The target is a DUF1317 family protein from Budviciaceae, possibly just one domain of it.

Target sequence: MKSSHDKITVGLVTLPYSQISAGWITPDRRIIKNPIAAQNHAEKLNIQQSNKWEQYEKDFLMLVAGEMSIGKIAEKLERTPADIRNMGKRIGAKFR

Starting minibinder: GPPFTVKAEVKRSPRGRDVIELTADNGEVAFVFFLRKKGEDAPELLDIAPASPELLAYAKANEPAFRKALEAQ

Here is the predicted structure of the unmutated complex.
Amino acid sequence: MKSSHDKITVGLVTLPYSQISAGWITPDRRIIKNPIAAQNHAEKLNIQQSNKWEQYEKDFLMLVAGEMSIGKIAEKLERTPADIRNMGKRIGAKFR
Amino acid sequence: GPPFTVKAEVKRSPRGRDVIELTADNGEVAFVFFLRKKGEDAPELLDIAPASPELLAYAKANEPAFRKALEAQ
Repeated sequence: MKSSHDKITVGLVTLPYSQISAGWITPDRRIIKNPIAAQNHAEKLNIQQSNKWEQYEKDFLMLVAGEMSIGKIAEKLERTPADIRNMGKRIGAKFR
Repeated sequence: GPPFTVKAEVKRSPRGRDVIELTADNGEVAFVFFLRKKGEDAPELLDIAPASPELLAYAKANEPAFRKALEAQ
């Protein structure tokens, strides 16, 4: 068990603790005072961040779709083939 | 001949990889993939793709600089 007043880290997400506000600070600068609620929020944010498509990923996908298999693209971007196929449809990629 | 100018940008994956996006002044683009290491190990080069022969050569010559930049993140 961590100190009740230490930062919360879940995967890609860190919620720092504010002594002044007596709670954890969210990325949108709100305060969560309940430690269980702060942990649950961090877990939700981590899932959201893990699934977020960055622009460079879309650029890569568009650049290679006609040459590289969906499976190889998924390996490069650490995503599922279904995710690659779905994003390709959204951005107009033509798969080989 | 005239210098071949390349812009390099660090892109961080939330899923454990780092990417250097290379853009040449002629519009060519390449991607350099690294496995992001935690703790004591250096980032590991995984692949350079796609790349023209010129951008591939540039990426290979600059791999140590890219690794150093990623370690400073």

Every structure and every effect on binding described here is computed, and none has been measured.

Q: What happens when the binder's loop residue Arg15 changes to Thr?

A: The design is predicted to bind more weakly. Arg15 forms a salt bridge with the target's Glu57, hydrogen bonds to the backbone of Ser50 and rests against Glu78, though it also lies near the like-charged Arg79. Short, neutral threonine gets no reliable pose, perhaps because the starting design leans on that long reach. The start remains the running best.

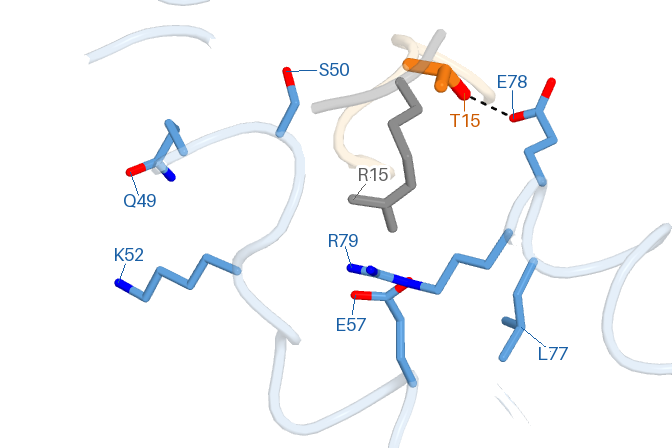
Arg15 to Thr near the target's Ser50, Glu57 and Glu78, with the old side chain gray, the new one orange and target residues blue. The close-ups each come from a single predicted structure, whose polar contacts are dashed; the text counts only contacts that most of the models share.

Q: How does the binder fare with Arg15 to Pro and Phe31 to Leu together?

A: The modelled interface deteriorates sharply. Phe31, on the third strand, lies against the target's helical residues Tyr56, Asp59, Phe60 and Leu63. Leucine offers less surface, while proline removes the loop's charge and restricts its backbone. The variant's placement is uncertain, and the two effects cannot be separated.

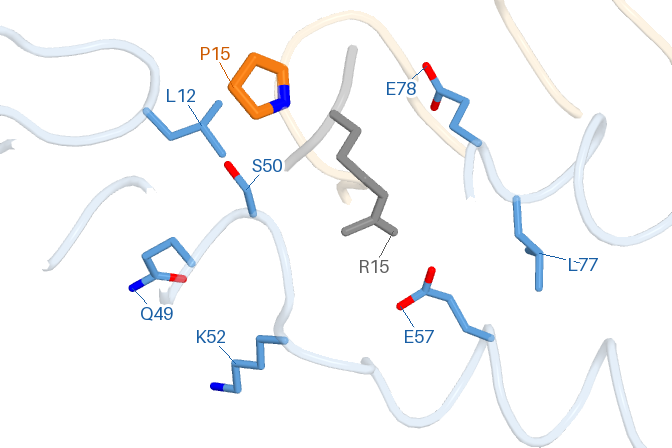
Arg15 to Pro, overlaid on the earlier pose near the target's Ser50, Glu57 and Glu78.

Q: What about Arg15 to Leu alone?

A: This is predicted to weaken binding greatly, and no dependable pose emerges. Leucine keeps some of arginine's hydrophobic stem but has no polar tip for the target's Glu57 or Ser50, which may be costly in this design.

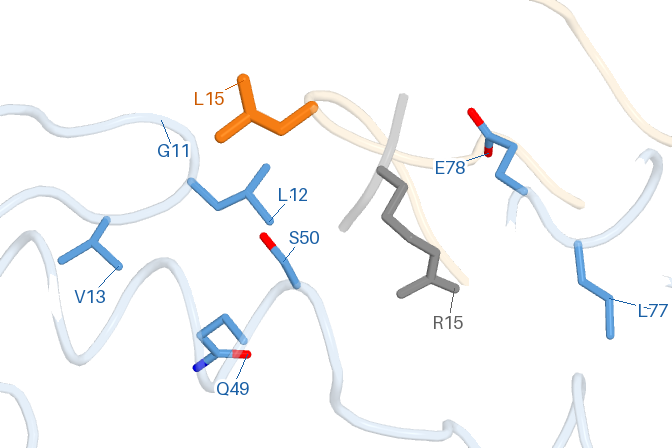
Arg15 to Leu, superimposed on the earlier pose beside the target's Leu12, Ser50 and Glu78.

Q: On the binder's second strand, what does Arg17 to Glu do?

A: It is predicted to be very harmful. Arg17 hydrogen bonds to the target's backbone at Glu75 and Lys76, and it meets Glu78 through packing, a backbone hydrogen bond and a salt bridge. The variant has no trustworthy pose. Reversing the charge plausibly turns attraction to Glu78 into repulsion.

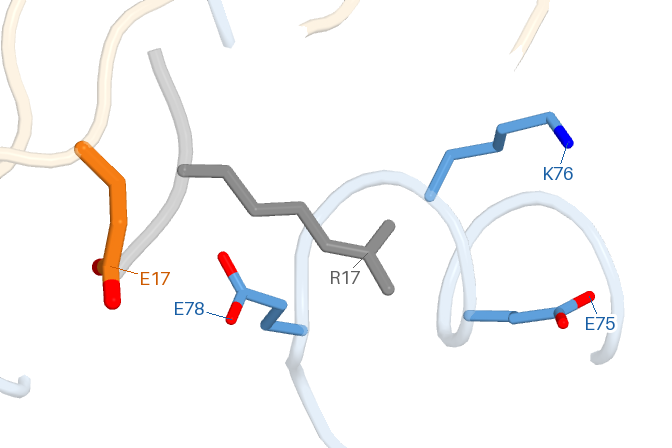
Arg17 to Glu, laid onto the earlier pose with the target's Glu75, Lys76 and Glu78.

Q: What is the effect of Phe33 to Tyr, on the third strand?

A: The binder is predicted to bind far more weakly. Phe33 sits against the target's Phe60 and Lys76. Tyrosine adds only a hydroxyl, but a polar group is costly to bury without a partner. That is a possible explanation only, since the new complex cannot be placed with confidence.

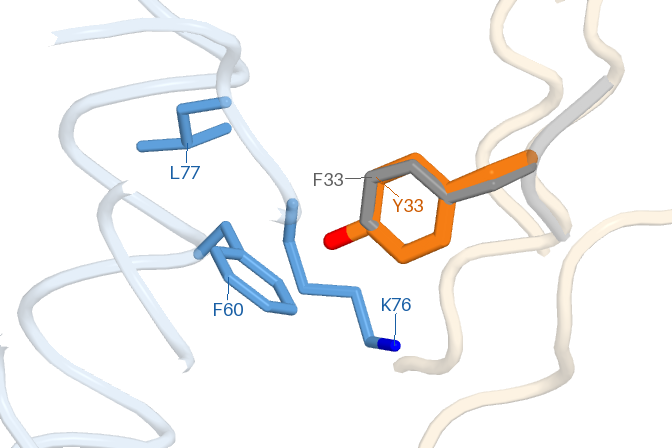
Phe33 to Tyr, overlaid on the earlier pose by the target's Phe60, Lys76 and Leu77.

Q: Back in the loop, how does Arg15 to Glu turn out?

A: The modelled interface deteriorates badly, leaving the pose unresolved. A negative side chain cannot keep the salt bridge to the target's Glu57, and it may be repelled by both that residue and Glu78.

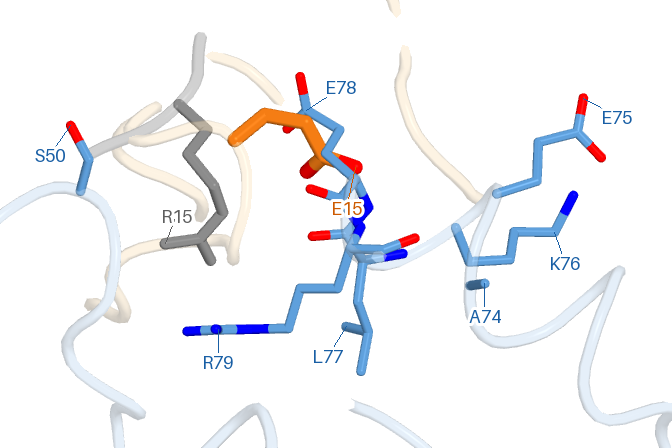
Arg15 to Glu, set on the earlier pose near the target's Ser50, Glu78 and Arg79.

Q: What if Phe31 to His is combined with Ala49 to Ile?

A: The pair is predicted to weaken binding severely. Histidine puts a smaller, polar ring where Phe31 meets a mostly hydrophobic patch. Ala49, on the fourth strand, only grazes the target's Phe60, and isoleucine might crowd it. Either edit could be responsible, and there is no firm pose to consult.

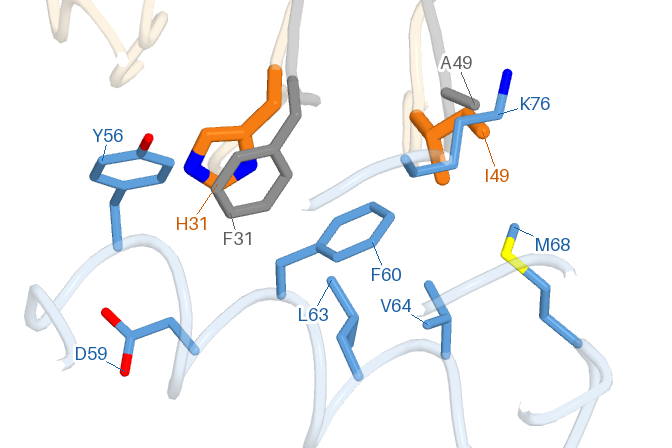
Phe31 to His and Ala49 to Ile, with the target's Tyr56, Phe60, Leu63 and Lys76.

Q: How does Asp47 to Leu play out on the fourth strand?

A: A much weaker interaction is predicted, with no convincing pose. Asp47 packs against the target's Lys76 and forms a salt bridge with it. Leucine could still touch the lysine's stem but cannot balance its charge, so the ion pair probably matters.

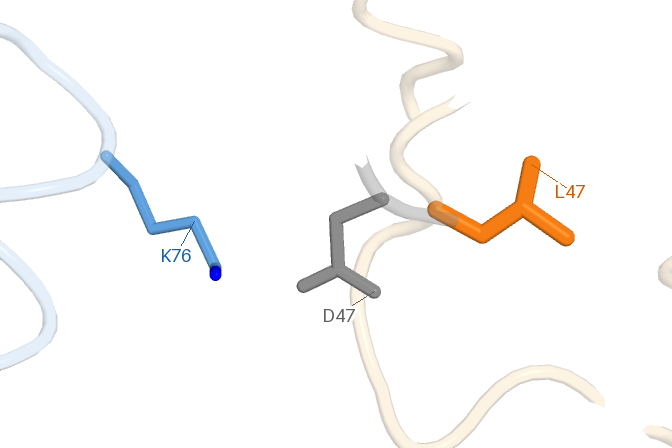
Asp47 to Leu, superimposed on the earlier pose next to the target's Lys76.

Q: And Lys11 to Leu, on the first strand?

A: That edit is predicted to be harmful. Lys11 lies against the target's Tyr56, and lysine's flexible chain can drape over an aromatic ring. Branched leucine may fit less easily, though its position is too uncertain to tell.

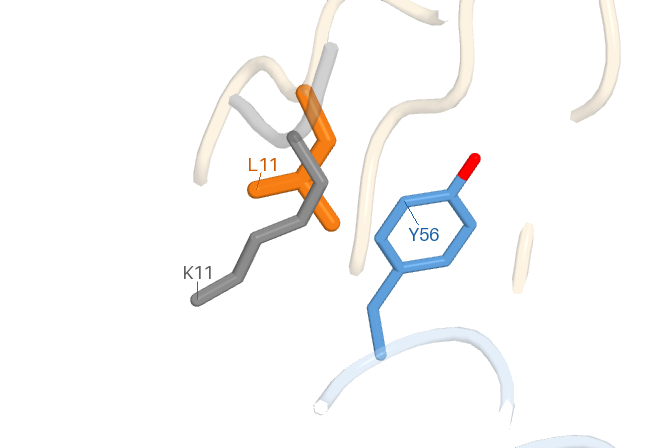
Lys11 to Leu beside the target's Tyr56.

Q: What comes of Arg15 to Gln together with Val19 to Tyr?

A: The design is predicted to bind much more weakly. Glutamine can hydrogen bond but cannot form arginine's salt bridge. Val19, on the second strand, touches the target's Tyr56, where a large ring might not fit. With two edits and no settled pose, neither can be singled out.

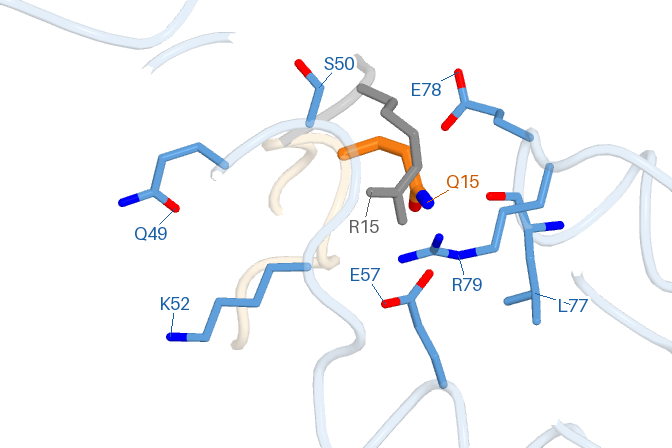
Arg15 to Gln, laid onto the earlier pose near the target's Ser50, Glu57 and Glu78.

Q: What does Arg15 to Ile do?

A: It is predicted to be strongly harmful, and the binder finds no clear placement. Like leucine, isoleucine presumably gives up the polar links to the target's Ser50 and Glu57 without compensation. The starting design is still the running best.

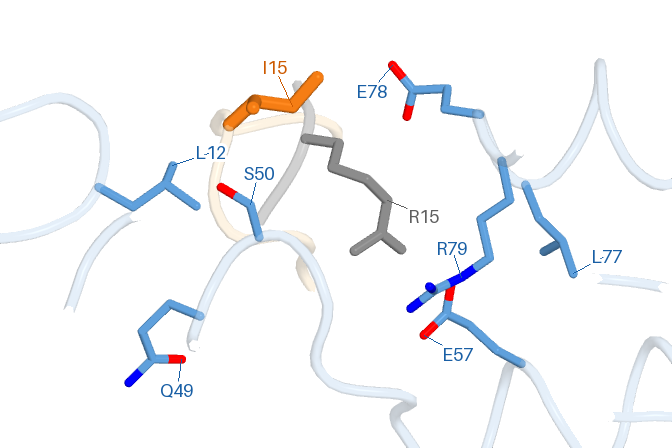
Arg15 to Ile, overlaid on the earlier pose among the target's Leu12, Ser50 and Glu57.

Q: How does the binder respond to Val19 to Ala?

A: The modelled interface improves, and this becomes the running best. Alanine still touches the target's Tyr56. Elsewhere, the binder's Arg17 gains a backbone hydrogen bond to Tyr56, Phe33 reaches the target's Leu77, and Arg15 now packs against the target's Arg79. The binder's Pro50 loses touch with the target's Phe60. The smaller side chain may let the strand settle more comfortably around the tyrosine.

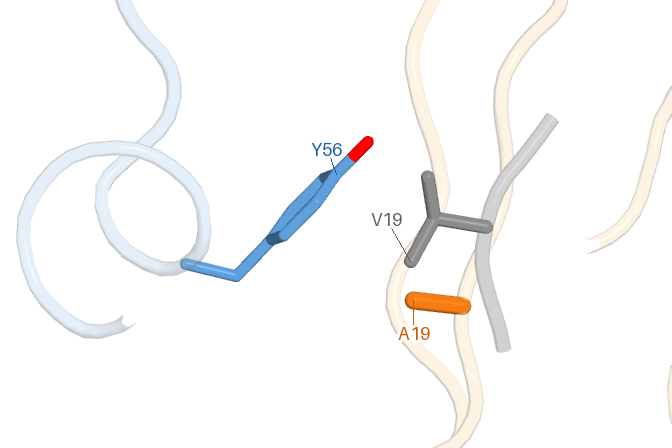
Val19 to Ala facing the target's Tyr56.

Q: With Ala19 in place, what happens with Arg15 to Thr?

A: This time it is predicted to strengthen binding, and the edit is carried forward. Before this step, Arg15 bridges to the target's Glu57, hydrogen bonds to the backbone of Leu77 and Glu78, and packs on Leu12 and the like-charged Arg79. Threonine merely brushes Leu12 and Ser50. Meanwhile the binder's Ser13, Phe33 and Pro50 gain contact with the target's Glu54, Tyr56 and Phe60, respectively.

The same edit is predicted to be harmful in the first step, and only position 19 differs. Perhaps Ala19 seats the binder so that arginine's reach is no longer worth its bulk and its closeness to another positive charge.

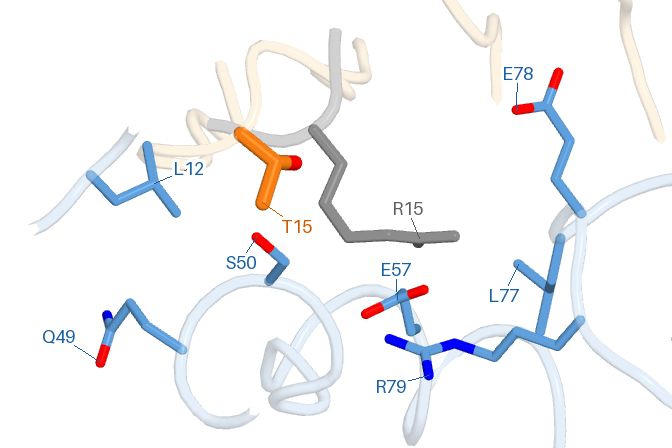
Arg15 to Thr with the target's Leu12, Ser50, Glu57 and Arg79.

Q: What follows from Arg17 to Met?

A: Predicted binding becomes far weaker, with no reliable pose. In the running best, Arg17 has its backbone hydrogen bond to the target's Tyr56 and a salt bridge to Glu57, despite lying near Arg79. Methionine is long but uncharged. Together with the glutamate result, this suggests that the positive, hydrogen-bonding tip is what counts.

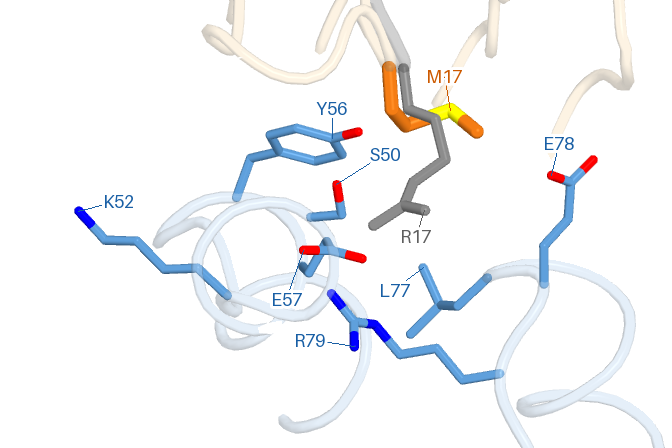
Arg17 to Met, set on the earlier pose near the target's Tyr56, Glu57 and Arg79.

Q: What do Ser13 to Ala and Leu35 to Arg do as a pair?

A: The design is predicted to bind more tightly, so both edits join the running best. In the loop, Ala13 gives up serine's hydrogen bond to the target's Glu54 but still packs against it. On the third strand, Leu35 has no lasting target contact, whereas Arg35 forms a salt bridge with the target's Glu78. The binder's Arg17 also gains packing against the target's Leu77. The new charge pair is a plausible contributor, but neither edit is tested alone.

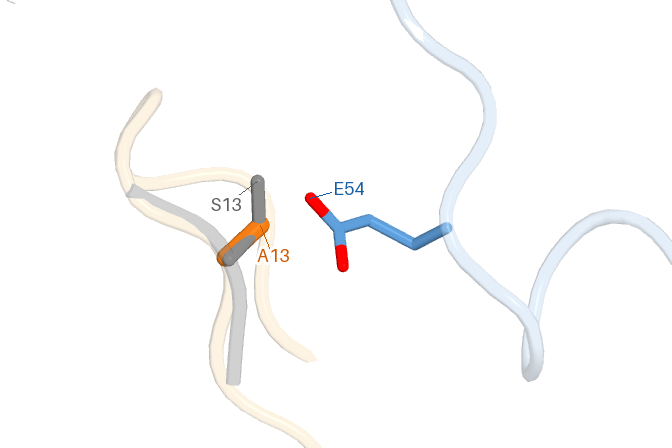
Ser13 to Ala beside the target's Glu54.

Q: How does the loop take Thr15 to Tyr?

A: The modelled interface deteriorates steeply. Where threonine only skims the target's Leu12 and Ser50, tyrosine packs on both and hydrogen bonds to Asn46 and Ser50. However, the binder's Ala13 loses the target's Glu54, and Phe33 loses the target's Tyr56. The large ring may win its local contacts by nudging the rest of the binder out of place. Thr15 stays.

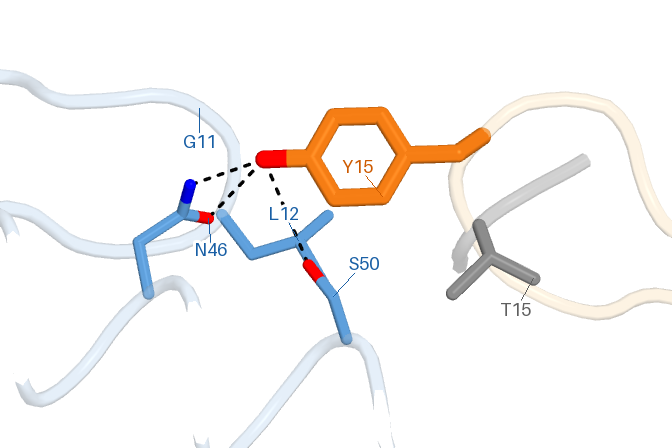
Thr15 to Tyr with the target's Leu12, Asn46 and Ser50.

Q: What is the result of Phe33 to His?

A: The edit is predicted to weaken binding and is not kept. Phe33 nestles among the target's Tyr56, Phe60 and Leu77. Histidine instead hydrogen bonds to Glu78, and the binder adopts a different pose. As with tyrosine, a more polar ring seems ill suited to this hydrophobic site.

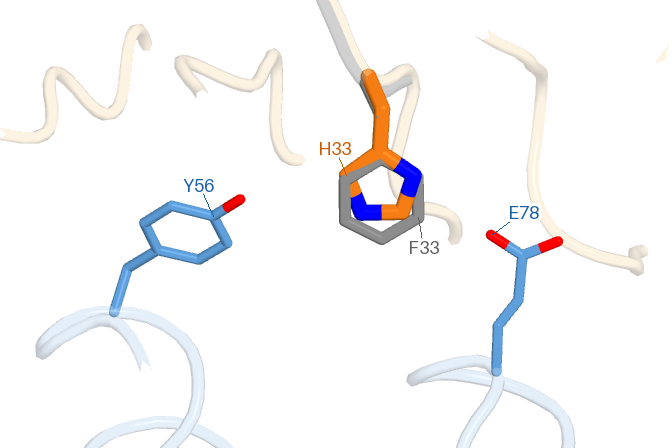
Phe33 to His, with the old binder laid onto the new pose near the target's Tyr56 and Glu78.

The best design overall carries Ser13 to Ala, Arg15 to Thr, Val19 to Ala and Leu35 to Arg. It is predicted to bind much more tightly than the start, with a confidently modelled interface.

Final sequence: GPPFTVKAEVKRAPTGRDAIELTADNGEVAFVFFRRKKGEDAPELLDIAPASPELLAYAKANEPAFRKALEAQ

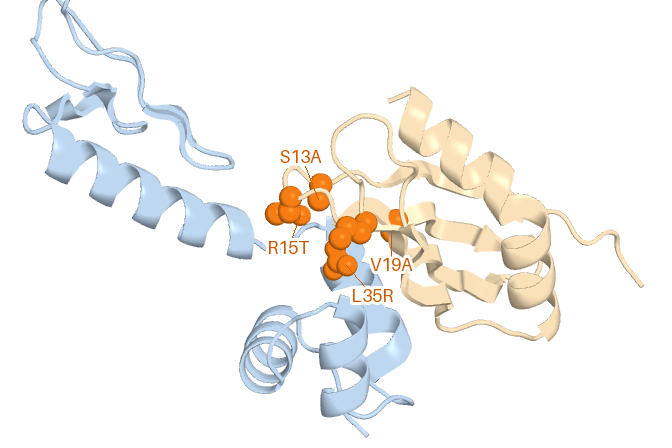
The whole final complex, with the target pale blue, the binder pale orange and the side chains that differ from the start as orange spheres.

For this target, the predictions favor a hydrophobic center flanked by matched charges. The binder's Phe31 and Phe33, joined by Val29, Ala49 and Pro50, cover the target's helical Tyr56, Phe60, Leu63, Val64 and Leu77. Plain phenylalanine is the preferred ring at binder position 33, and probably at 31, which is only tested alongside other edits. Against the target's Tyr56, the favored binder residues are a small Ala19 and a flexible Lys11.

Around that center, the predictions favor the binder's Arg17 facing the target's Glu78 and nearby backbone, and Asp47 pairing with the target's Lys76. The binder's Arg35 also reaches Glu78, though its predicted benefit cannot be separated from that of Ala13. Binder position 15 depends on context, preferring arginine alongside Val19 and a compact threonine alongside Ala19. The changes to avoid are polar rings at binder position 33, lost or reversed charges at 17 and 47, and a bulky ring at 15 that gains contacts at the expense of those elsewhere.